The site on the dehydratase FabZ (3-hydroxyacyl-[acyl-carrier-protein] dehydratase, from the PVC group) poses a mixed chemical problem: an antibody must pair with an acidic loop and exposed backbone while covering the hydrophobic side chains beside them.

Target sequence: MSVMDINDIMGILPHRYPFLLVDRITELDLENQKIVGYKNLTFNEPYFQGHFPGEPIMPGVKQLEAMAQVAGILLNKIKDREGAIAYFMAIDKAKFRRKVVPGDCLRMEIEITRMRSRMATVSGKAYVDNEIASQADLMFGYGA

Starting antibody Fv: VH: QVQLQESGPGLVKPSETLSLTCTVSGFTEKKYADHWVRQAPGKGLEWLGVINFTGEIKYNTPFTSRLTISVDTSKNQFSLKLSSVTAADTAVYYCARVGLDRNVHWGQGTLVTVSS VL: EIVLTQSPDFQSVTPKEKVTITCRASQSVVSYLHWYQQKPDQSPKLLIKHASTLVSGIPSRFSGSGSGTDFTLTINSLEAEDAATYYCQQKWSYLRTFGQGTKLEIK

The two are predicted to dock like this:
């Protein structure tokens, strides 16, 4: 059950095809500052052409970007700013634990761990079939 | 058993600062949001603001210039200060804490009267 | 700001009857709409969370429904103890808001 569909997501994030990597949000918790989002992987994703010919695998760095977009939805909601742009300041403790392939559904669980006026840190985990695929600590800044 | 208790003066003079403290006991979760809500006599509930465990603070729009919410985690307390009060600020003031399972824990409420 | 408008403001009701209270949001709150009961001189008590989820310990005669902008609290067989003021609250926006309240009295 979705609480935000793709049209809702495009209303709050500036990202568009082919760089938008979030299909739906299923949980958004302002009290615990947590969000859960999904990306369905199809063979049509443009990066499967080159990553890798004969063996389609979602790049690990795309998983980090997808998690950052899910985080951006929650941050924009809290700041009450639609379309706000945040940029990466740091990525820490990134781990990739299984491959993600066409046909997989990537579930991304993001929690804000610290929030200040011009920066935020989050803990992100991405799953396929309840098995962790990737995780990282992400730090974002807000542009002038 | 989670308990929240408001404390502070029940009478405040106009133009002065209303100050309340909420003391929390029996709460063991590390992620929560702390709220202040008030209710003028015979009127409805009015949300004042929130301070989250992450440090994020949000005030209701009419109060942004007068309201300060703060925490003292070493004492398990959070506080409200409302400056430049008038008779319109007479209300029962409630503190509330929202935990991980979205249960809301309310204080008993304390009446603050603004009068000369 | 998301404005919540309840209807009716006041209702005098007979025990055992079905009561319906509505809450209309000025913009969609999806299902992040909660119902509180408040009896005189008491703190608010959460009845329904997320439009339709009954809170543990609340009598099954209470139910909630709706999504988007239109929500309903139903009391299927009113008891005398249900005389109270009822509020809806949205938590979809970081600025939380309450409806103006609906007062139920027993005839």
């Amino acid at each position: 059950m979705s609480v935000m569909d793709i049209n809702d997501i495009m209303g709050i994030l500036p990202h568009r095809y082919p760089f938008l990597l979030v299909d739906r949000i299923t949980e958004l918790d302002l009290e615990n500052q947590k969000i859960v989002g999904y990306k369905n992987l199809t063979f049509n994703e443009p990066y499967f052409q080159g990553h890798f010919p004969g063996e389609p695998i979602m790049p690990g760095v795309k998983q980090l970007e997808a998690m950052a977009q899910v985080a951006g939805i929650l941050l924009n909601k809290i700041k009450d700013r639609e379309g706000a742009i945040a940029y990466f300041m740091a990525i820490d403790k990134a781990k990739f634990r299984r491959k993600v392939v066409p046909g997989d559904c990537l579930r991304m669980e993001i929690e804000i761990t610290r929030m200040r006026s011009r920066m935020a840190t989050v803990s992100g985990k991405a799953y396929v079939d309840n098995e962790i695929a990737s995780q990282a600590d992400l730090m974002f800044g807000y542009g002038a | 058993q989670v308990q929240l208790q408001e404390s502070g003066p029940g009478l405040v003079k106009p133009s002065e600062t209303l100050s309340l403290t909420c003391t929390v006991s029996g709460f063991t979760e590390k992620k929560y949001a702390d709220h202040w809500v008030r209710q003028a006599p015979g009127k409805g509930l009015e949300w004042l603001g929130v301070i989250n465990f992450t440090g994020e603070i949000k005030y209701n729009t009419p109060f942004t210039s007068r309201l300060t919410i703060s925490v003292d985690t070493s004492k398990n307390q959070f506080s409200l200060k409302l400056s430049s009060v008038t008779a319109a600020d007479t209300a029962v003031y409630y503190c509330a804490r929202v935990g991980l399972d979205r249960n809301v824990h309310w204080g008993q409420g304390t009446l603050v009267t603004v009068s000369s | 700001e998301i404005v919540l408008t309840q209807s009716p403001d006041f209702q005098s009701v007979t025990p055992k009857e079905k009561v319906t209270i509505t809450c209309r949001a000025s913009q969609s709150v999806v299902s992040y709409l909660h119902w509180y009961q408040q009896k005189p001189d008491q703190s608010p008590k959460l009845l329904i969370k997320h439009a339709s989820t009954l809170v543990s310990g609340i009598p099954s005669r209470f139910s909630g429904s709706g999504s988007g902008t239109d929500f309903t609290l139903t009391i299927n067989s009113l008891e005398a103890e249900d005389a109270a003021t009822y509020y809806c609250q949205q938590k979809w926006s970081y600025l939380r808001t309450f409806g103006q309240g609906t007062k139920l009295e027993i005839k």

All structures here are computer models, and binding effects are predicted from them, not measured. H: and L: mark the binder's heavy and light chains, each numbered sequentially; unprefixed residues are the target's. Each design modifies the incumbent, the best so far.

Consider H:p.Thr54Tyr with H:p.Leu100Asp, a pair predicted to worsen binding sharply. In CDR-H2, H:Thr54 hydrogen-bonds to Gln33, lies against Ile112, Thr113 and Arg114, and makes backbone hydrogen bonds with Met115 and Arg116. H:Leu100 only grazes Asn32. The variant cannot be placed reliably, so crowding by the tyrosine ring is only an inference.

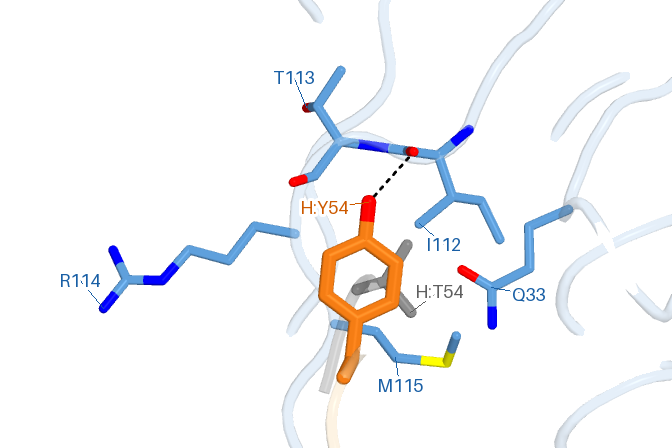
H:p.Thr54Tyr beside Gln33 and Ile112 to Met115, with the old side chain gray, the new one orange and target residues blue. Here and below, any dashes link polar atoms that lie close in one sampled model; a bond that most other predictions lack is treated as absent in the text.

Next come H:p.Ala33His and H:p.Glu56Val. Predicted affinity falls steeply. H:Ala33 sits against Glu31, and H:Glu56 lies along Ile78 and Met115. No dependable complex emerges; histidine may overfill the alanine's space, or the shorter, branched valine may fit poorly.

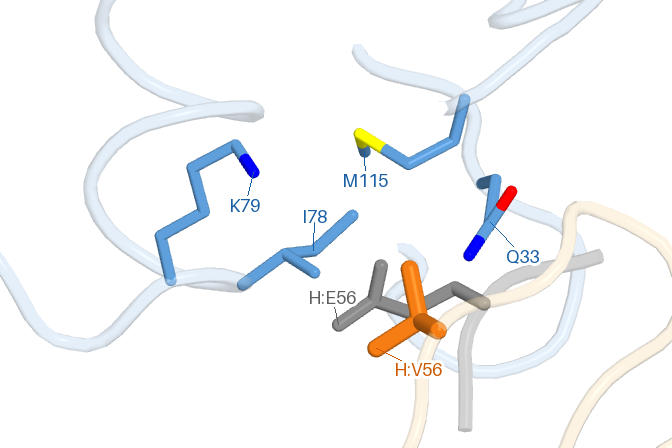
H:p.Glu56Val with Gln33, Ile78, Lys79 and Met115.

Carrying H:p.Asn52Gln, H:p.Thr54Arg and H:p.Gly99Tyr, the binder is expected to hold far more weakly than the incumbent. H:Asn52 hydrogen-bonds to the Glu31 backbone, while H:Gly99 skims Asn32. The new arrangement is uncertain, but every substitution adds bulk, and arginine probably disrupts the threonine's network.

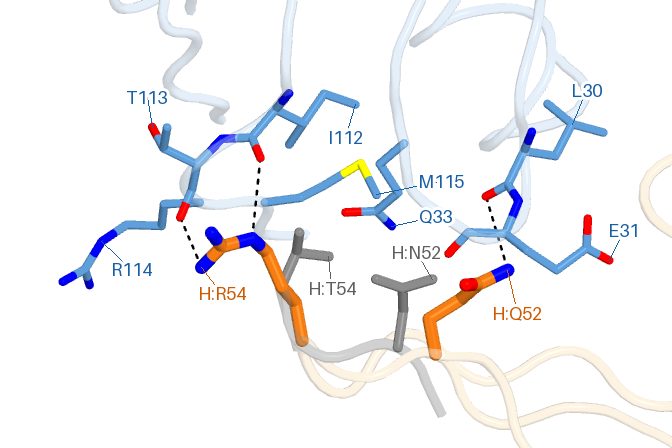
H:p.Thr54Arg and H:p.Asn52Gln with Leu30, Glu31, Gln33 and Ile112 to Met115.

Consider H:p.Tyr32Asp, H:p.Thr54Leu and L:p.Tyr94Ile, which together greatly worsen computed binding. H:Tyr32 is peripheral, whereas L:Tyr94 covers Leu30 and Ile78 and hydrogen-bonds to Gln33. Neither leucine nor isoleucine offers Gln33 a hydroxyl, a plausible cost, though there is no trustworthy model to check it against.

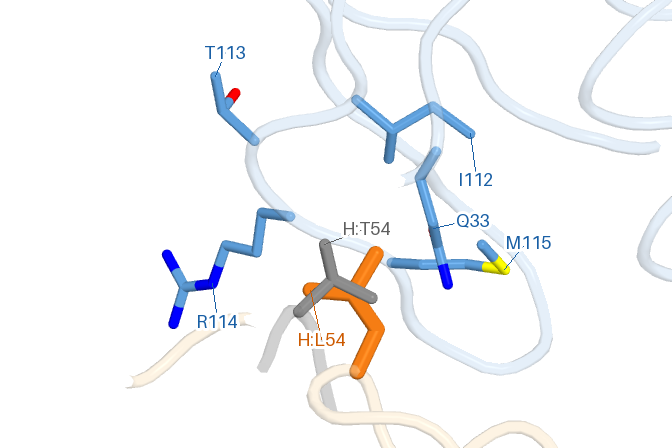
H:p.Thr54Leu with Gln33 and Ile112 to Met115.

The next design has H:p.Glu56Tyr, H:p.Arg102Tyr and L:p.Ser93Val. Predicted affinity drops a long way, and the binding geometry is unresolved. The changes remove the salt bridge from H:Arg102 to Asp29, put a ring where H:Glu56 meets Ile78 and Met115, and alter a glancing contact with Leu30 and Lys77. Any could be responsible.

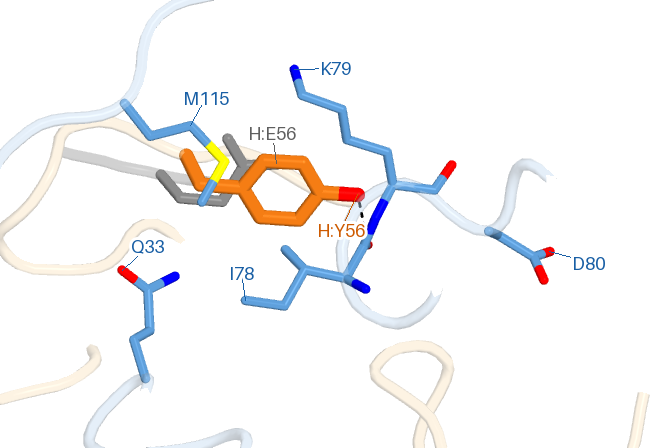
H:p.Glu56Tyr with Gln33, Ile78 to Asp80 and Met115.

Carrying H:p.Tyr32Phe, H:p.Arg102Tyr and L:p.Ser93Asp, the binder forms a much stronger predicted interaction and becomes the incumbent. In CDR-H3, H:Tyr102 exchanges the salt bridge for a hydrogen bond to Asp29 and rests against Asp29 and Glu31. H:Phe32 and L:Asp93 remain marginal, so the ring's packing is the likeliest contributor, although it is not isolated. The previous loss now points toward H:Tyr56, L:Val93 or that particular combination.

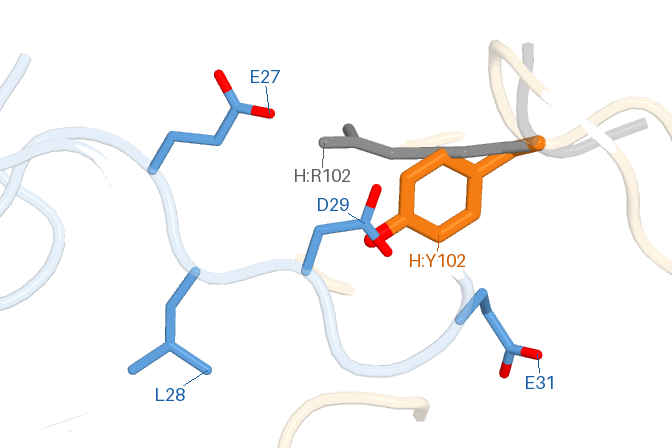
H:p.Arg102Tyr with Glu27, Leu28, Asp29 and Glu31.

Consider H:p.Tyr102Phe, L:p.Val30Leu and L:p.Tyr94Pro, which leave predicted binding about level, so the incumbent stays. Phenylalanine keeps Glu31 but loses Asp29, and leucine covers Val3 as valine does. L:Tyr94, which in this incumbent hydrogen-bonds to Asp80, gives way to a proline against Leu30 and Lys77. New packing may offset the lost hydrogen bonds, or they may be worth little.

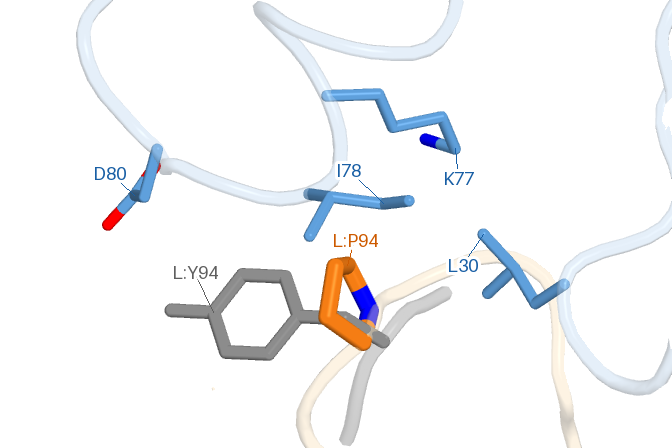
L:p.Tyr94Pro with Leu30, Lys77, Ile78 and Asp80.

Next are H:p.Asn52His and H:p.Glu56Gln. Computed affinity is roughly maintained, and the incumbent stands. Histidine preserves the bond to the Glu31 backbone and adds packing on that residue. Glutamine keeps Met115 but loses Ile78 and the hydrogen bond that H:Glu56 now makes to Gln33. A gain and a loss may be cancelling.

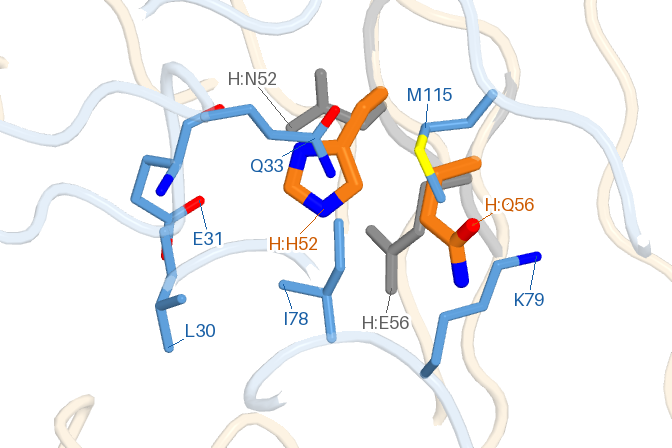
H:p.Glu56Gln and H:p.Asn52His with Glu31, Gln33, Ile78 and Met115.

Carrying H:p.Glu56Gln, L:p.Lys91Ser and L:p.Tyr94Glu, the binder is predicted to bind more strongly than the incumbent and replaces it. Here H:Gln56 retains Gln33, Ile78 and Met115. The CDR-L3 changes look costly: L:Ser91 gives up a salt bridge to Glu31, and L:Glu94 reaches Ile78 but brings like charge near Asp80. Elsewhere, however, H:Asn52 gains a hydrogen bond to the Leu30 backbone, H:Lys58 forms a salt bridge with Asp80, and H:Leu100 settles against Asn32. The benefit may come from this wider adjustment.

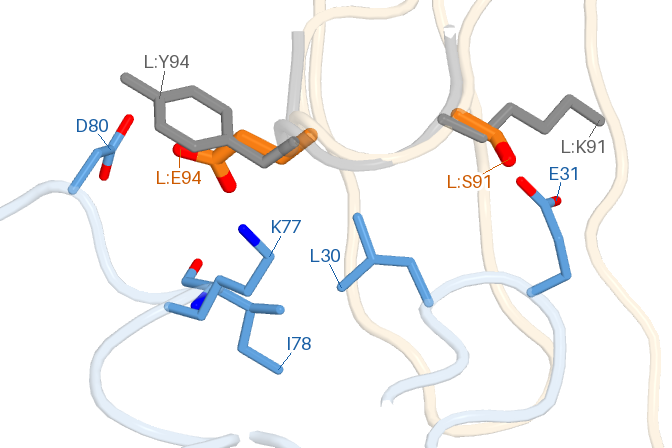
L:p.Tyr94Glu and L:p.Lys91Ser with Leu30, Glu31, Lys77, Ile78 and Asp80.

Consider H:p.Asn52His with L:p.Asp93Ser, which improves modelled binding and gives a new incumbent. H:His52 holds the backbone of Leu30 and Glu31 while adding packing on Glu31, and H:Lys31 now meets Asn32. The restored L:Ser93 hardly reaches the target. The gain comes despite H:Gln56 losing its bond to Gln33, H:Lys58 its salt bridge and H:Leu100 its packing. Histidine's fit may help, as may removing negative charge near an acidic loop.

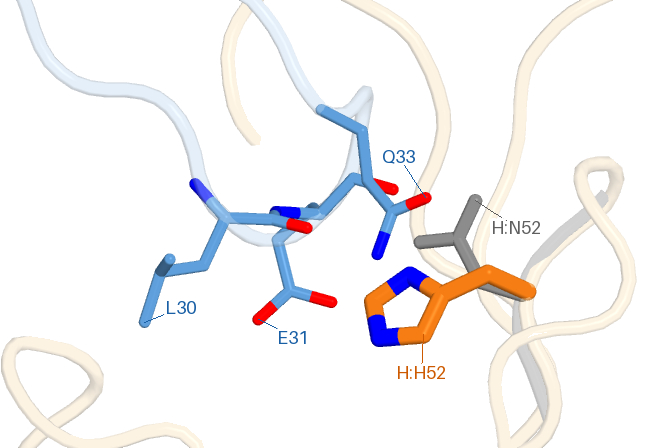
H:p.Asn52His with Leu30, Glu31 and Gln33.

The following design combines H:p.His52Arg, H:p.Leu100Tyr and L:p.Glu94Tyr. Expected affinity is far lower, with no credible placement on the target. Arginine may be too long to reproduce histidine's bonds to the loop backbone, but the added rings, at positions facing Asn32 and Ile78, cannot be excluded.

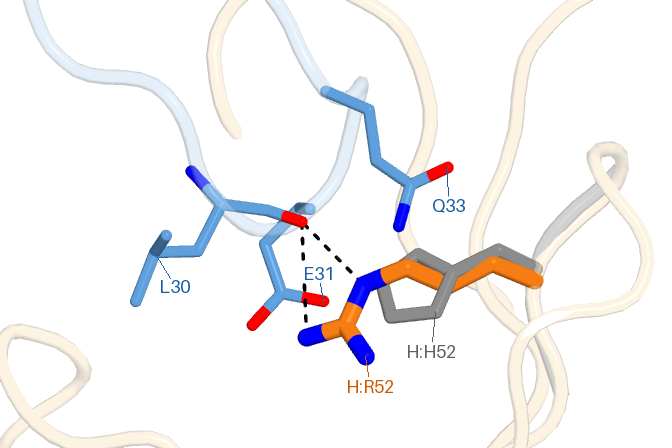
H:p.His52Arg with Leu30, Glu31 and Gln33.

Carrying H:p.Thr54Ile and H:p.Tyr102Leu, the binder makes a far weaker predicted interaction than the incumbent. Isoleucine still touches Gln33 and Ile112, but the hydrogen bond to Gln33 and the contacts from Thr113 to Arg116 disappear. H:Leu102 finds no stable partner, and H:His52 lets go of Glu31. Threonine's branched shape alone seems insufficient, though losing the aromatic ring may also matter.

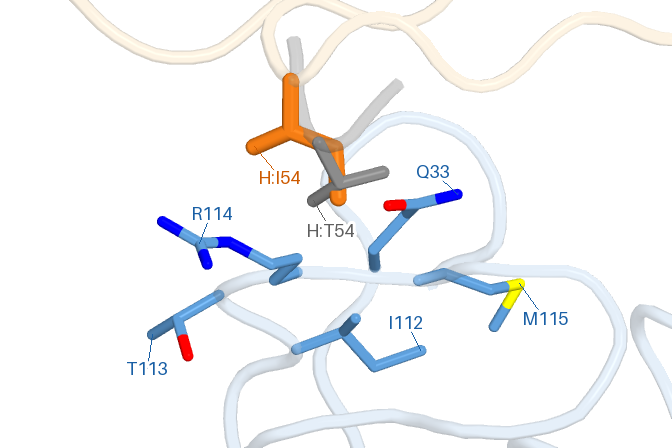
H:p.Thr54Ile with Gln33 and Ile112 to Met115.

Consider H:p.Asp101Pro and L:p.Arg96Ser, which are predicted to weaken binding severely and yield no reliable structure. H:Asp101 merely brushes Asn32, whereas L:Arg96 forms a salt bridge with Glu31 that serine cannot supply. That loss is a likely cause, although proline could also distort CDR-H3.

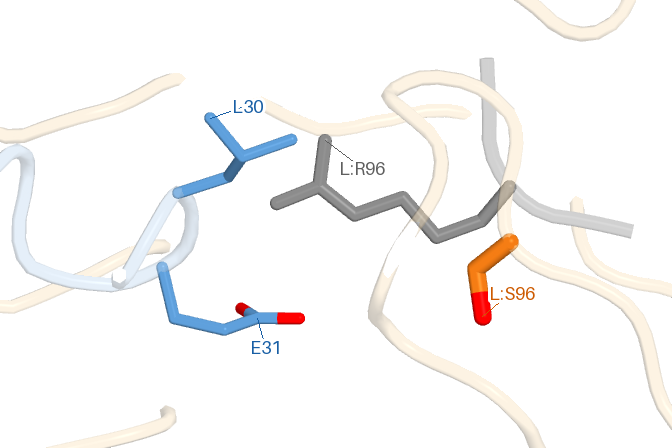
L:p.Arg96Ser with Leu30 and Glu31.

Next come H:p.Gly55Leu, H:p.Leu100Pro and L:p.Arg96Glu. Computed affinity falls heavily. L:Glu96 puts negative charge beside Glu31, presumably turning attraction into repulsion. H:Leu55 makes no lasting contact, and neighbouring H:Thr54 loses Arg114 and its backbone bond to Met115, perhaps because the loop needs glycine's flexibility. H:Pro100, like the leucine, only grazes Asn32.

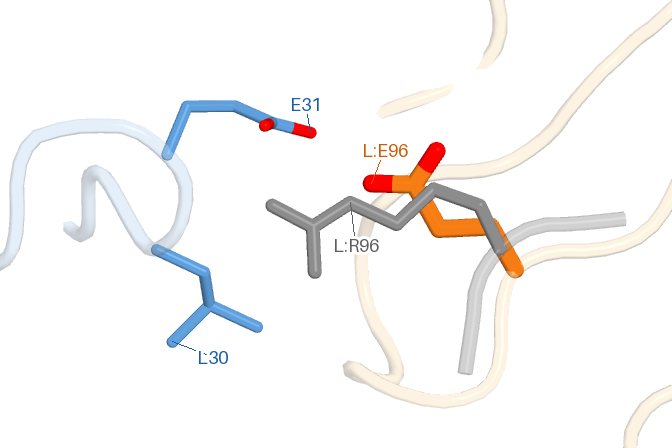
L:p.Arg96Glu with Leu30 and Glu31.

The best design overall carries H:p.Tyr32Phe, H:p.Asn52His, H:p.Glu56Gln, H:p.Arg102Tyr, L:p.Lys91Ser and L:p.Tyr94Glu. Its interface is confidently modelled, and its predicted binding is far better than the start's.

Its sequence: VH: QVQLQESGPGLVKPSETLSLTCTVSGFTEKKFADHWVRQAPGKGLEWLGVIHFTGQIKYNTPFTSRLTISVDTSKNQFSLKLSSVTAADTAVYYCARVGLDYNVHWGQGTLVTVSS VL: EIVLTQSPDFQSVTPKEKVTITCRASQSVVSYLHWYQQKPDQSPKLLIKHASTLVSGIPSRFSGSGSGTDFTLTINSLEAEDAATYYCQQSWSELRTFGQGTKLEIK

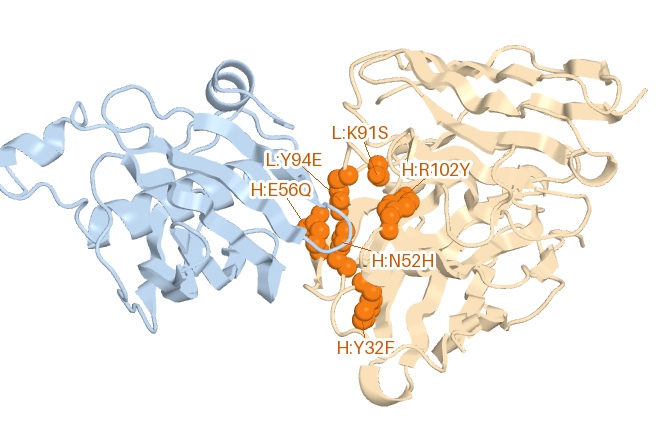
The whole final complex, with the target pale blue, the binder pale orange and side chains differing from the start as orange spheres.

The predictions favor a binder that surrounds Glu31: positive charge from L:Arg96, a hydrogen bond from H:His35, a small H:Ala33, an aromatic ring at H:102, and histidine or asparagine at H:52 to bond with the loop backbone. They also favor small, hydroxyl-bearing H:Thr54, followed by glycine, against Gln33 and the strand from Ile112 to Arg116. Glutamine or glutamate at H:56 covers Ile78 and Met115. L:Tyr32 and L:Trp92 cover the patch around Val3 and Leu28, though neither is varied, while L:94 accepts quite different side chains. With the caveat that every design changes several residues, the predictions argue against bulky or hydrophobic replacements for H:Thr54, arginine at H:52, and removing or reversing the charge of L:Arg96.